Scientist: The target is a CoA-binding domain-containing protein from Alphaproteobacteria: MIHDPITPPSDDDFRRILTRTRTVACVGVSMNTVRPSYYVARYLSLKGKTVIPVNPGHAGKTLFGQTVRASLADIPEPVDMLDIFRRSEAVPEVVDAALEALPGLKVIWMQIGVTHPEAAAKARAAGIEVIQDRCPKIEYQRLFGELRMGGFNTGVISSKL

The starting minibinder is: GDEELEELVVEYYLILSEFNPDPKIIAKRAKKFIKRVVKEYKVSEKLAKKLRKIVRKYLKEAR

Backbone model:
């Protein structure tokens, strides 16, 4: 199903996607534990997802029990969701790489502050669901009753680690 | 509770600022997000003022 780029996903869409997703590729992951591009990816890993970090600047290092990959093409297994932690102007490049490298990809999820309607339309035309300008950690916490877990013993600090 | 909502608005601000360089956009979006939180969770006026103050402090320190 192809959605209008300006039509927001429903709460039921978020629940379905977050429940169904097993393997996540995270582009733009930081090694700095206080950055959202680190702790959001870590959160997904703690929820039982296989989280494959992709960052050419950190390739070969270990995060979340996975080897950091230099590119999407280097991922040796099927990926359900692509989580984009890059600025909006980089999104078309990432989407193009995903369309080539990740043939079974079901969802592209762009973080809060990350949008690219044209790239989203391209991905949707290829049969991929696209979420823009949302955080999978925040939506998970909101929809699965984990706002207390979002304040996981250390409040703001636990969100950052 | 109130602490979880405080953490939520801070987290939203921090994530937004990570991927958007424009302070005017950050301030506008953070204010709009607080309005949504206040409406969705039927937040008291006391807590709503606290949420706005927390984000305002972060906006001020970022400059």
């Amino acid at each position: 199903m192809i959605h209008d780029p300006i039509t927001p996903p429903s709460d039921d869409d978020f629940r379905r996607i977050l429940t169904r997703t097993r393997t996540v590729a995270c582009v733009g992951v930081s090694m700095n534990t206080v950055r959202p591009s680190y702790y959001v990816a870590r959160y997904l890993s703690l929820k039982g997802k296989t989280v494959i970090p992709v960052n050419p600047g950190h390739a070969g290092k270990t995060l979340f029990g996975q080897t950091v990959r230099a590119s999407l093409a280097d991922i040796p297994e099927p990926v359900d969701m692509l989580d984009i932690f890059r600025r909006s102007e980089a999104v078309p490049e990432v989407v193009d790489a995903a369309l080539e490298a990740l043939p079974g990809l079901k969802v592209i999820w762009m973080q809060i502050g990350v949008t690219h309607p044209e790239a989203a339309a391209k991905a949707r035309a290829a049969g991929i669901e696209v979420i823009q300008d949302r955080c999978p950690k925040i939506e998970y916490q909101r929809l699965f009753g984990e706002l207390r877990m979002g304040g996981f013993n250390t409040g703001v600090i636990s969100s950052k680690l | 509770g109130d602490e979880e909502l405080e953490e939520l608005v801070v987290e939203y601000y921090l994530i937004l600022s990570e991927f958007n360089p424009d302070p005017k956009i950050i301030a506008k979006r953070a204010k709009k997000f607080i309005k949504r939180v206040v409406k969705e969770y039927k937040v008291s006026e006391k807590l709503a003022k606290k949420l706005r103050k927390i984000v305002r402090k972060y906006l001020k320190e970022a400059r």

Where do they meet?

Colleague: The binder's first helix lies across target Pro36, Tyr39, Lys137 and Ile138, and loops carrying Phe85 and Gln111 to Val114. Its second helix reaches target Asp133 and Leu147. All structures and outcomes here are computed predictions, not measurements.

Scientist: The first step combines E11K and F19H. Binder Glu11 forms a salt bridge with target Lys137, and Phe19 rests against target Phe85, Arg86, Gln111, Gly113 and Val114. What happens?

Colleague: The modelled interface deteriorates sharply, leaving no reliable placement. Lys11 might repel target Lys137, but this step cannot separate the edits.

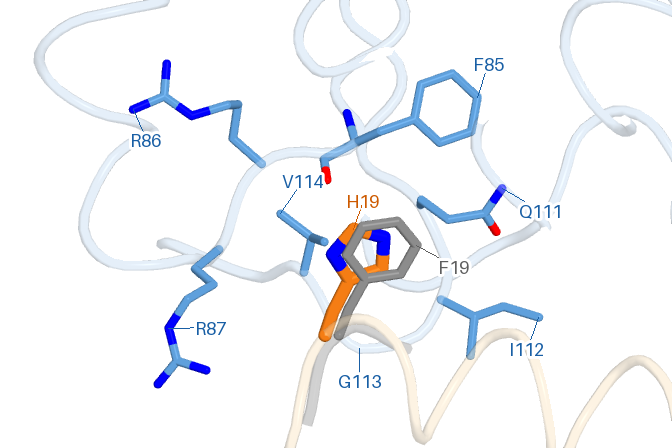
F19H near target Phe85 and Val114, with the old side chain gray, the new one orange and target residues blue. In every panel, a dashed line is a polar contact in that particular model; the text follows the consensus of the predictions, so the two can differ.

Scientist: What about F19D alone, at that same loop patch?

Colleague: It is predicted to bind far worse, again without a dependable pose. Burying a negative charge there is probably costly.

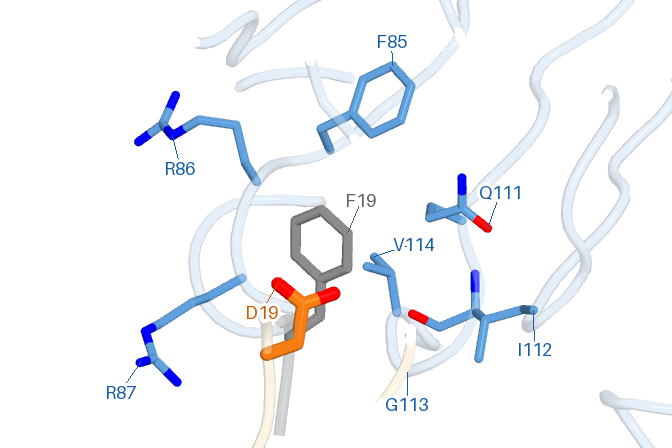
F19D beside target Phe85, Arg86 and Val114.

Scientist: And E11T? Besides its salt bridge, Glu11 touches target Tyr39 and Ile138.

Colleague: The modelled interface improves, making this the current lead. Thr11 hydrogen-bonds to target Tyr39 and sits against it. The binder shifts, and its Glu7 takes over the Lys137 salt bridge and bonds to target Gln141. A shorter side chain seems to allow this arrangement.

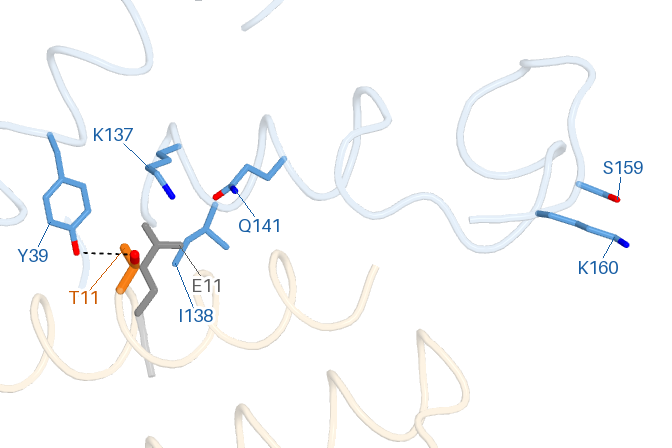
E11T with target Tyr39, Lys137 and Gln141.

Scientist: What if T11Q replaces that threonine beside target Tyr39?

Colleague: The modelled interaction gets weaker. Gln11 bonds to target Lys137 and Gln141, while binder Glu7 loses both. The longer side chain apparently competes for its neighbour's partners.

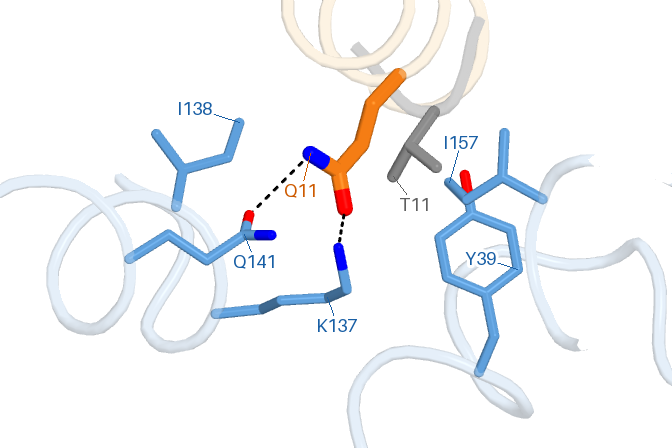
T11Q with target Tyr39, Lys137 and Gln141.

Scientist: Binder Leu5 leans on target Leu147. How does L5M fare?

Colleague: It is level with the current lead by the score. Met5 only grazes Leu147, suggesting that this contact contributes little.

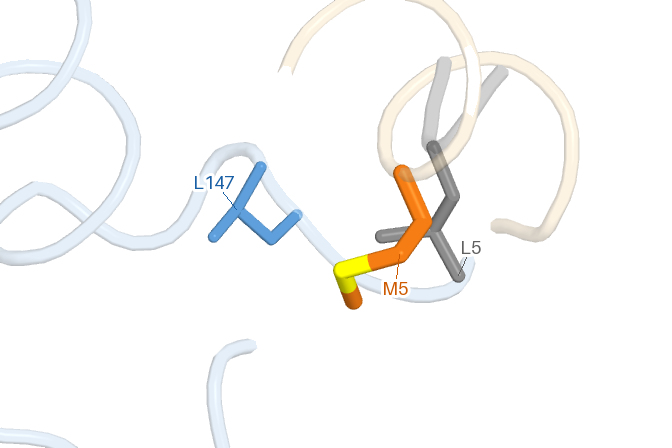
L5M near target Leu147.

Scientist: Would T11W change things, given Thr11's hydrogen bond to target Tyr39?

Colleague: Predicted binding is much worse. Trp11 lies against target Pro36, Tyr39 and Lys137, but that bond disappears, as do binder Glu7's polar contacts. The bulky ring probably displaces the helix.

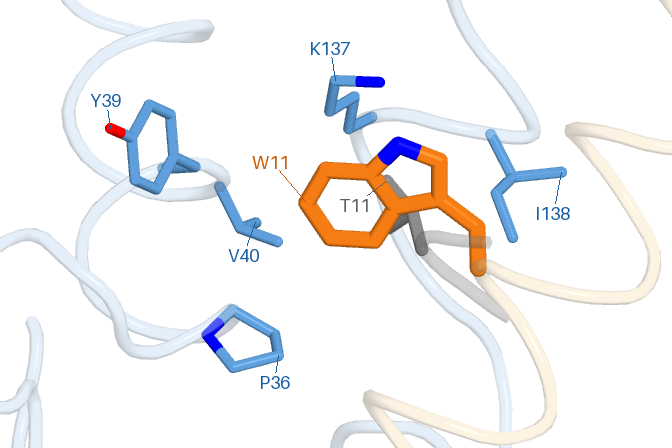
T11W among target Pro36, Tyr39 and Lys137.

Scientist: Binder Tyr12 covers target Ile112 and Ile138. What does Y12V do?

Colleague: The modelled interface holds steady. Val12 keeps Ile112, and binder Glu18 gains hydrogen bonds to target Ser37 in a shifted pose, perhaps offsetting lost contacts. The current lead keeps tyrosine.

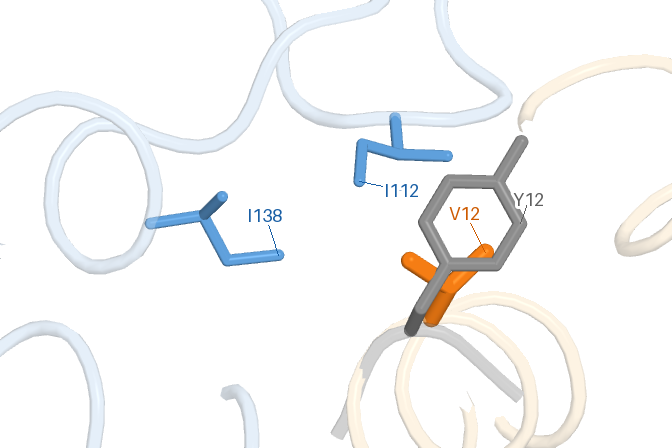
Y12V with target Ile112 and Ile138.

Scientist: And E7M, where the glutamate engages target Lys137 and Gln141?

Colleague: That is inferior by the score. Met7 touches target Lys160 instead, and binder Thr11 loses its bond to target Tyr39. The likely cost is that methionine cannot replace a carboxylate's polar interactions.

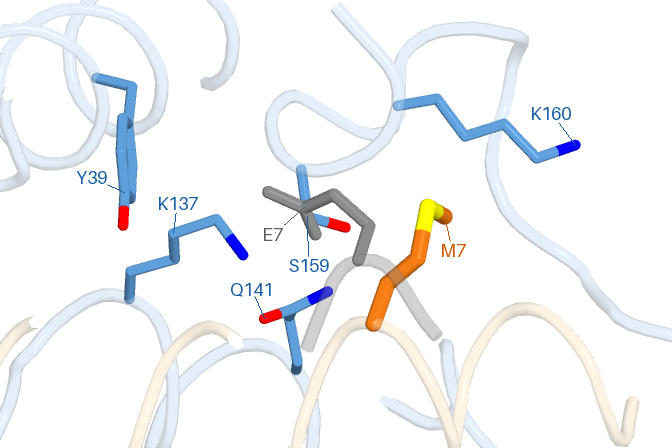
E7M with target Lys137, Gln141 and Lys160.

Scientist: On the binder's second helix, Tyr41 meets target Leu147. How about Y41L?

Colleague: Predicted binding is essentially unchanged, so tyrosine stays. Leu41 hardly reaches Leu147, and binder Leu5 leaves it too. This edge seems dispensable.

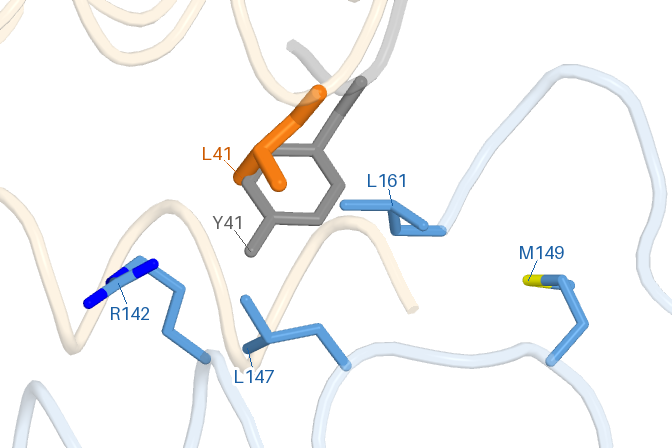
Y41L near target Arg142 and Leu147.

Scientist: What does F19H do by itself? Phe19 now touches target Phe85, Arg86, Arg87, Gln111 and Val114.

Colleague: The modelled interaction stays about as strong, and the current lead stands. His19 trades some packing for a hydrogen bond to the backbone of target Ile112. That casts suspicion on E11K in the first step, although the background differs.

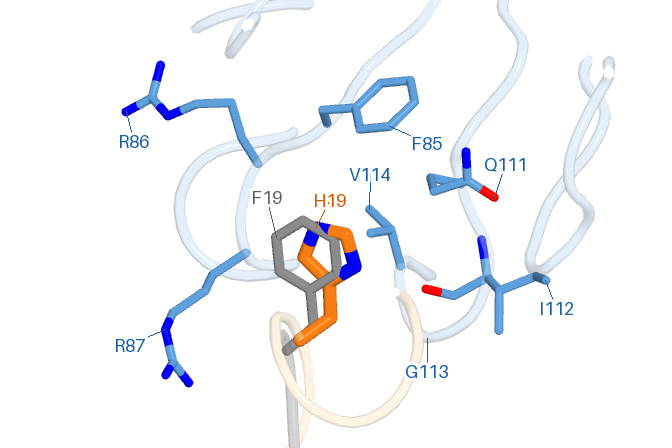
F19H with target Gln111, Ile112 and Val114.

Scientist: Binder Arg29 forms a salt bridge with target Asp133. What follows from R29L?

Colleague: The modelled interface deteriorates badly. Leu29 only brushes target Ser159 and Leu161, and binder Tyr12 moves off target Ile138. The charge pair probably helps position the binder.

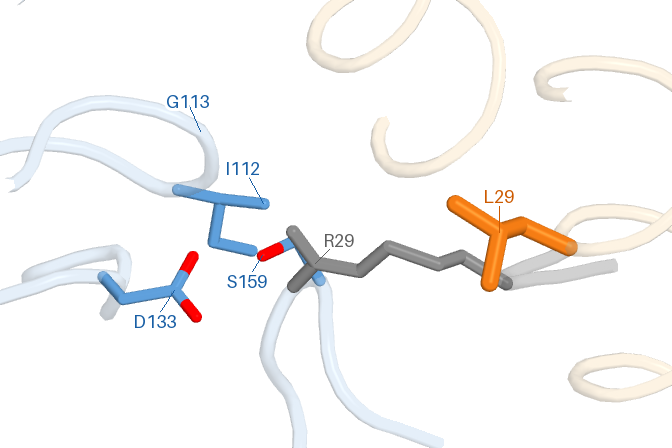
R29L with target Asp133 and Ser159.

Scientist: And E7W, at the glutamate contacting target Lys137 and Gln141?

Colleague: It is predicted to bind worse. Trp7 rests on target Leu161, and binder Thr11 leaves target Tyr39. As with methionine, nonpolar contact seems a poor substitute for the charge.

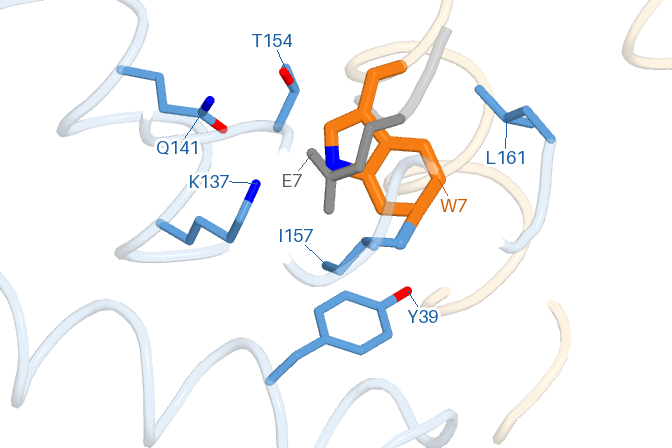
E7W with target Tyr39, Lys137 and Leu161.

Scientist: Take F19N with K32M. Phe19 occupies the patch around target Phe85, while binder Lys32 has no lasting contact. What results?

Colleague: The modelled interaction gets stronger, and both edits enter the current lead. Asn19 touches target Phe85, Gly113 and Val114 and bonds to the Ile112 backbone, while binder Glu18 bonds to target Ser37. Met32 makes no lasting contact either. A neutral amide plausibly suits the loop, but neither edit is isolated.

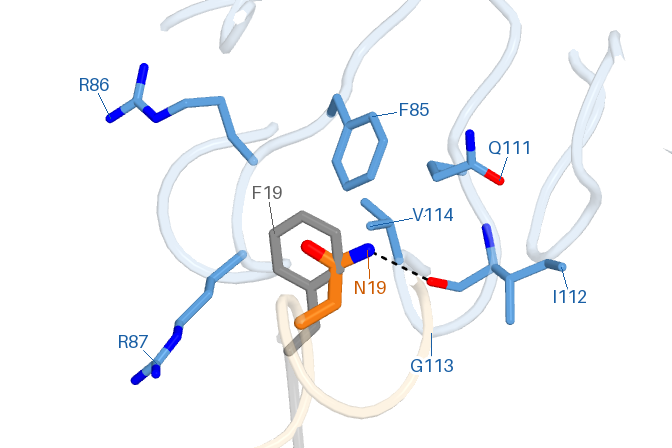
F19N with target Phe85, Ile112 and Val114.

Scientist: Binder Ile15 nestles among target Pro36, Phe85, Gln111, Ile112 and Cys135. How does I15R compare?

Colleague: By the score, it is inferior. Arg15 bonds to the backbones of target Phe85 and Ile112 but loses Cys135, and binder Asn19 loses its backbone bond. A long, charged side chain probably crowds this largely nonpolar site.

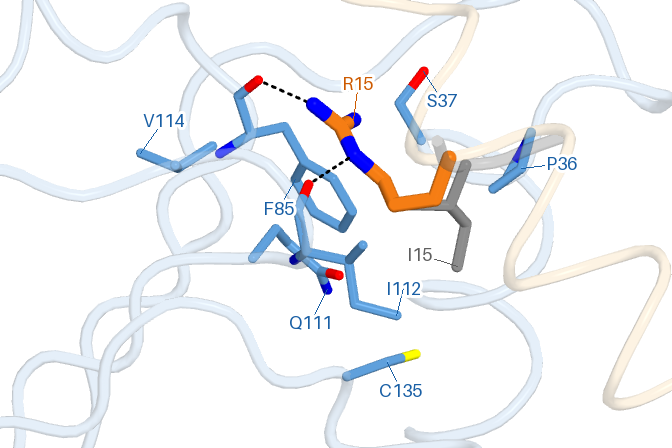
I15R among target Pro36, Phe85 and Ile112.

Scientist: What about D2A with R29E? Binder Asp2 has no persistent partner, and Arg29 pairs with target Asp133.

Colleague: The modelled interaction gets much weaker. Neither new residue holds a target contact. Repulsion between Glu29 and Asp133 would fit the R29L result, though D2A could contribute.

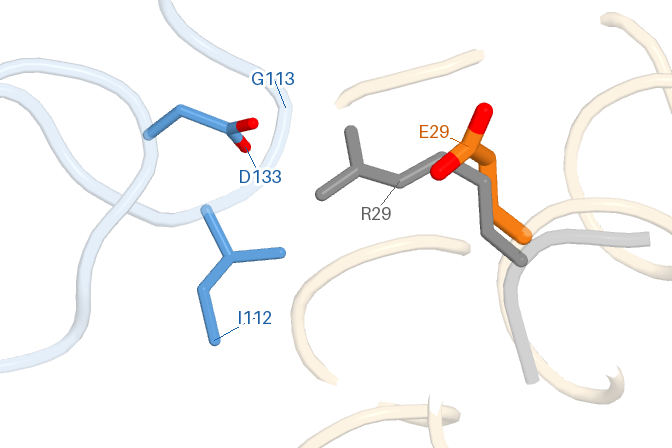
R29E near target Asp133.

Scientist: Binder Lys42 sits in a loop without regular target contact. Does K42L matter?

Colleague: The modelled interface is much the same, so lysine remains. Leu42 merely skims target Arg148, probably too peripheral to count.

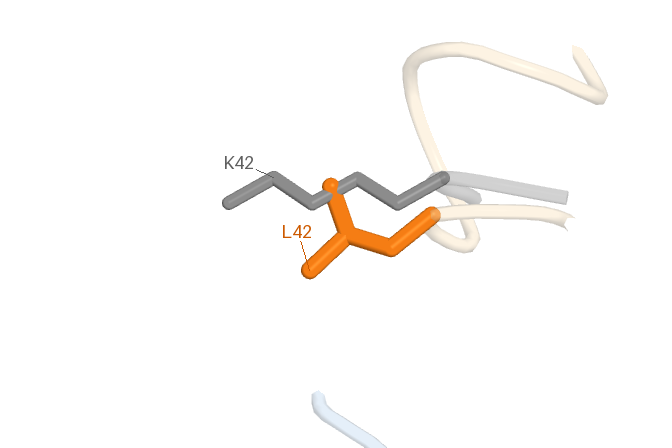
K42L, with no target residue close enough to draw.

Scientist: And L14A with R29K? Binder Leu14 touches target Pro36, and Arg29 holds target Asp133.

Colleague: The pair is predicted to bind worse. Ala14 still touches Pro36 and Lys29 keeps the salt bridge, but binder Thr11 loses target Tyr39. The contacts don't reveal which edit is responsible.

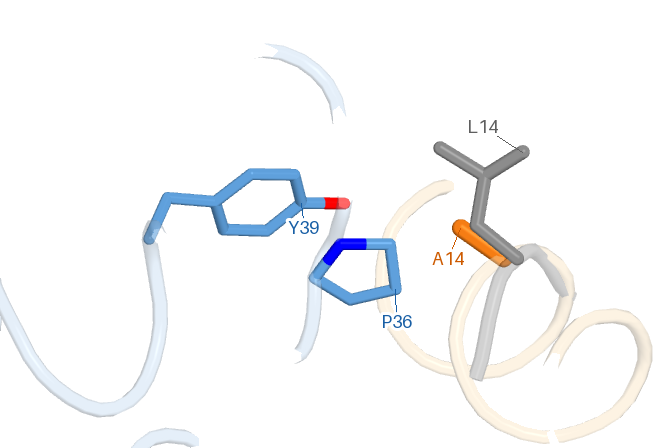
L14A near target Pro36 and Tyr39.

Scientist: Binder Asn20, in a loop, only just reaches target Gly113. What does N20L give?

Colleague: The modelled interface improves, so the edit joins the current lead. Leu20 settles against Gly113, although some packing elsewhere is lost. Glycine has no side chain, which may leave a flat surface for leucine to cover.

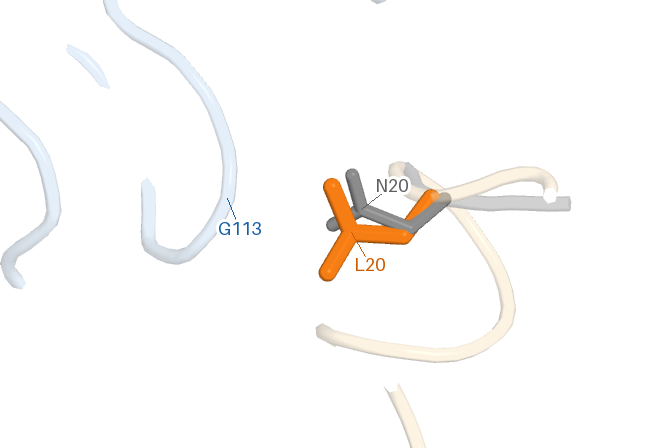
N20L beside target Gly113.

Scientist: Which design comes out best overall?

Colleague: The one carrying E11T, F19N, N20L and K32M. It has a confidently modelled interface and is predicted to bind far better than the start: GDEELEELVVTYYLILSENLPDPKIIAKRAKMFIKRVVKEYKVSEKLAKKLRKIVRKYLKEAR

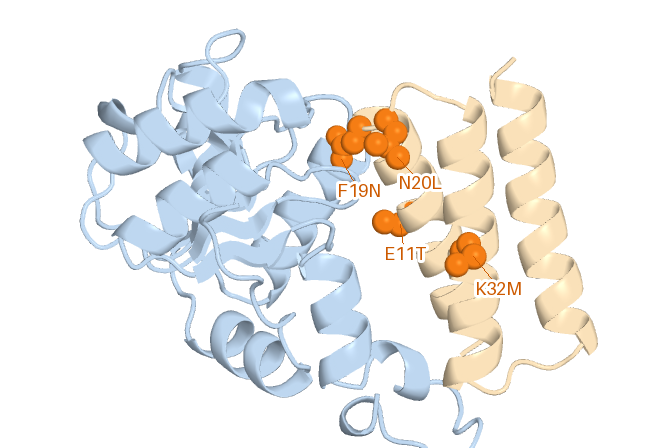
The final complex, with the target pale blue, the binder pale orange and side chains differing from the start as orange spheres.

Scientist: So what does this target want from a binder?

Colleague: The predictions favor glutamate at binder position 7 for target Lys137 and Gln141, a small polar threonine at 11 for target Tyr39, and arginine at 29 for target Asp133. At the centre, they favor nonpolar isoleucine at 15 and leucine at 20 over target Gly113. Position 19 accepts phenylalanine or a neutral hydrogen-bond donor facing the target's Ile112 backbone. Positions 5, 12, 41 and 42 look more forgiving. The predictions argue against longer side chains at 11, nonpolar ones at 7, arginine at 15, aspartate at 19 and losing the positive charge at 29.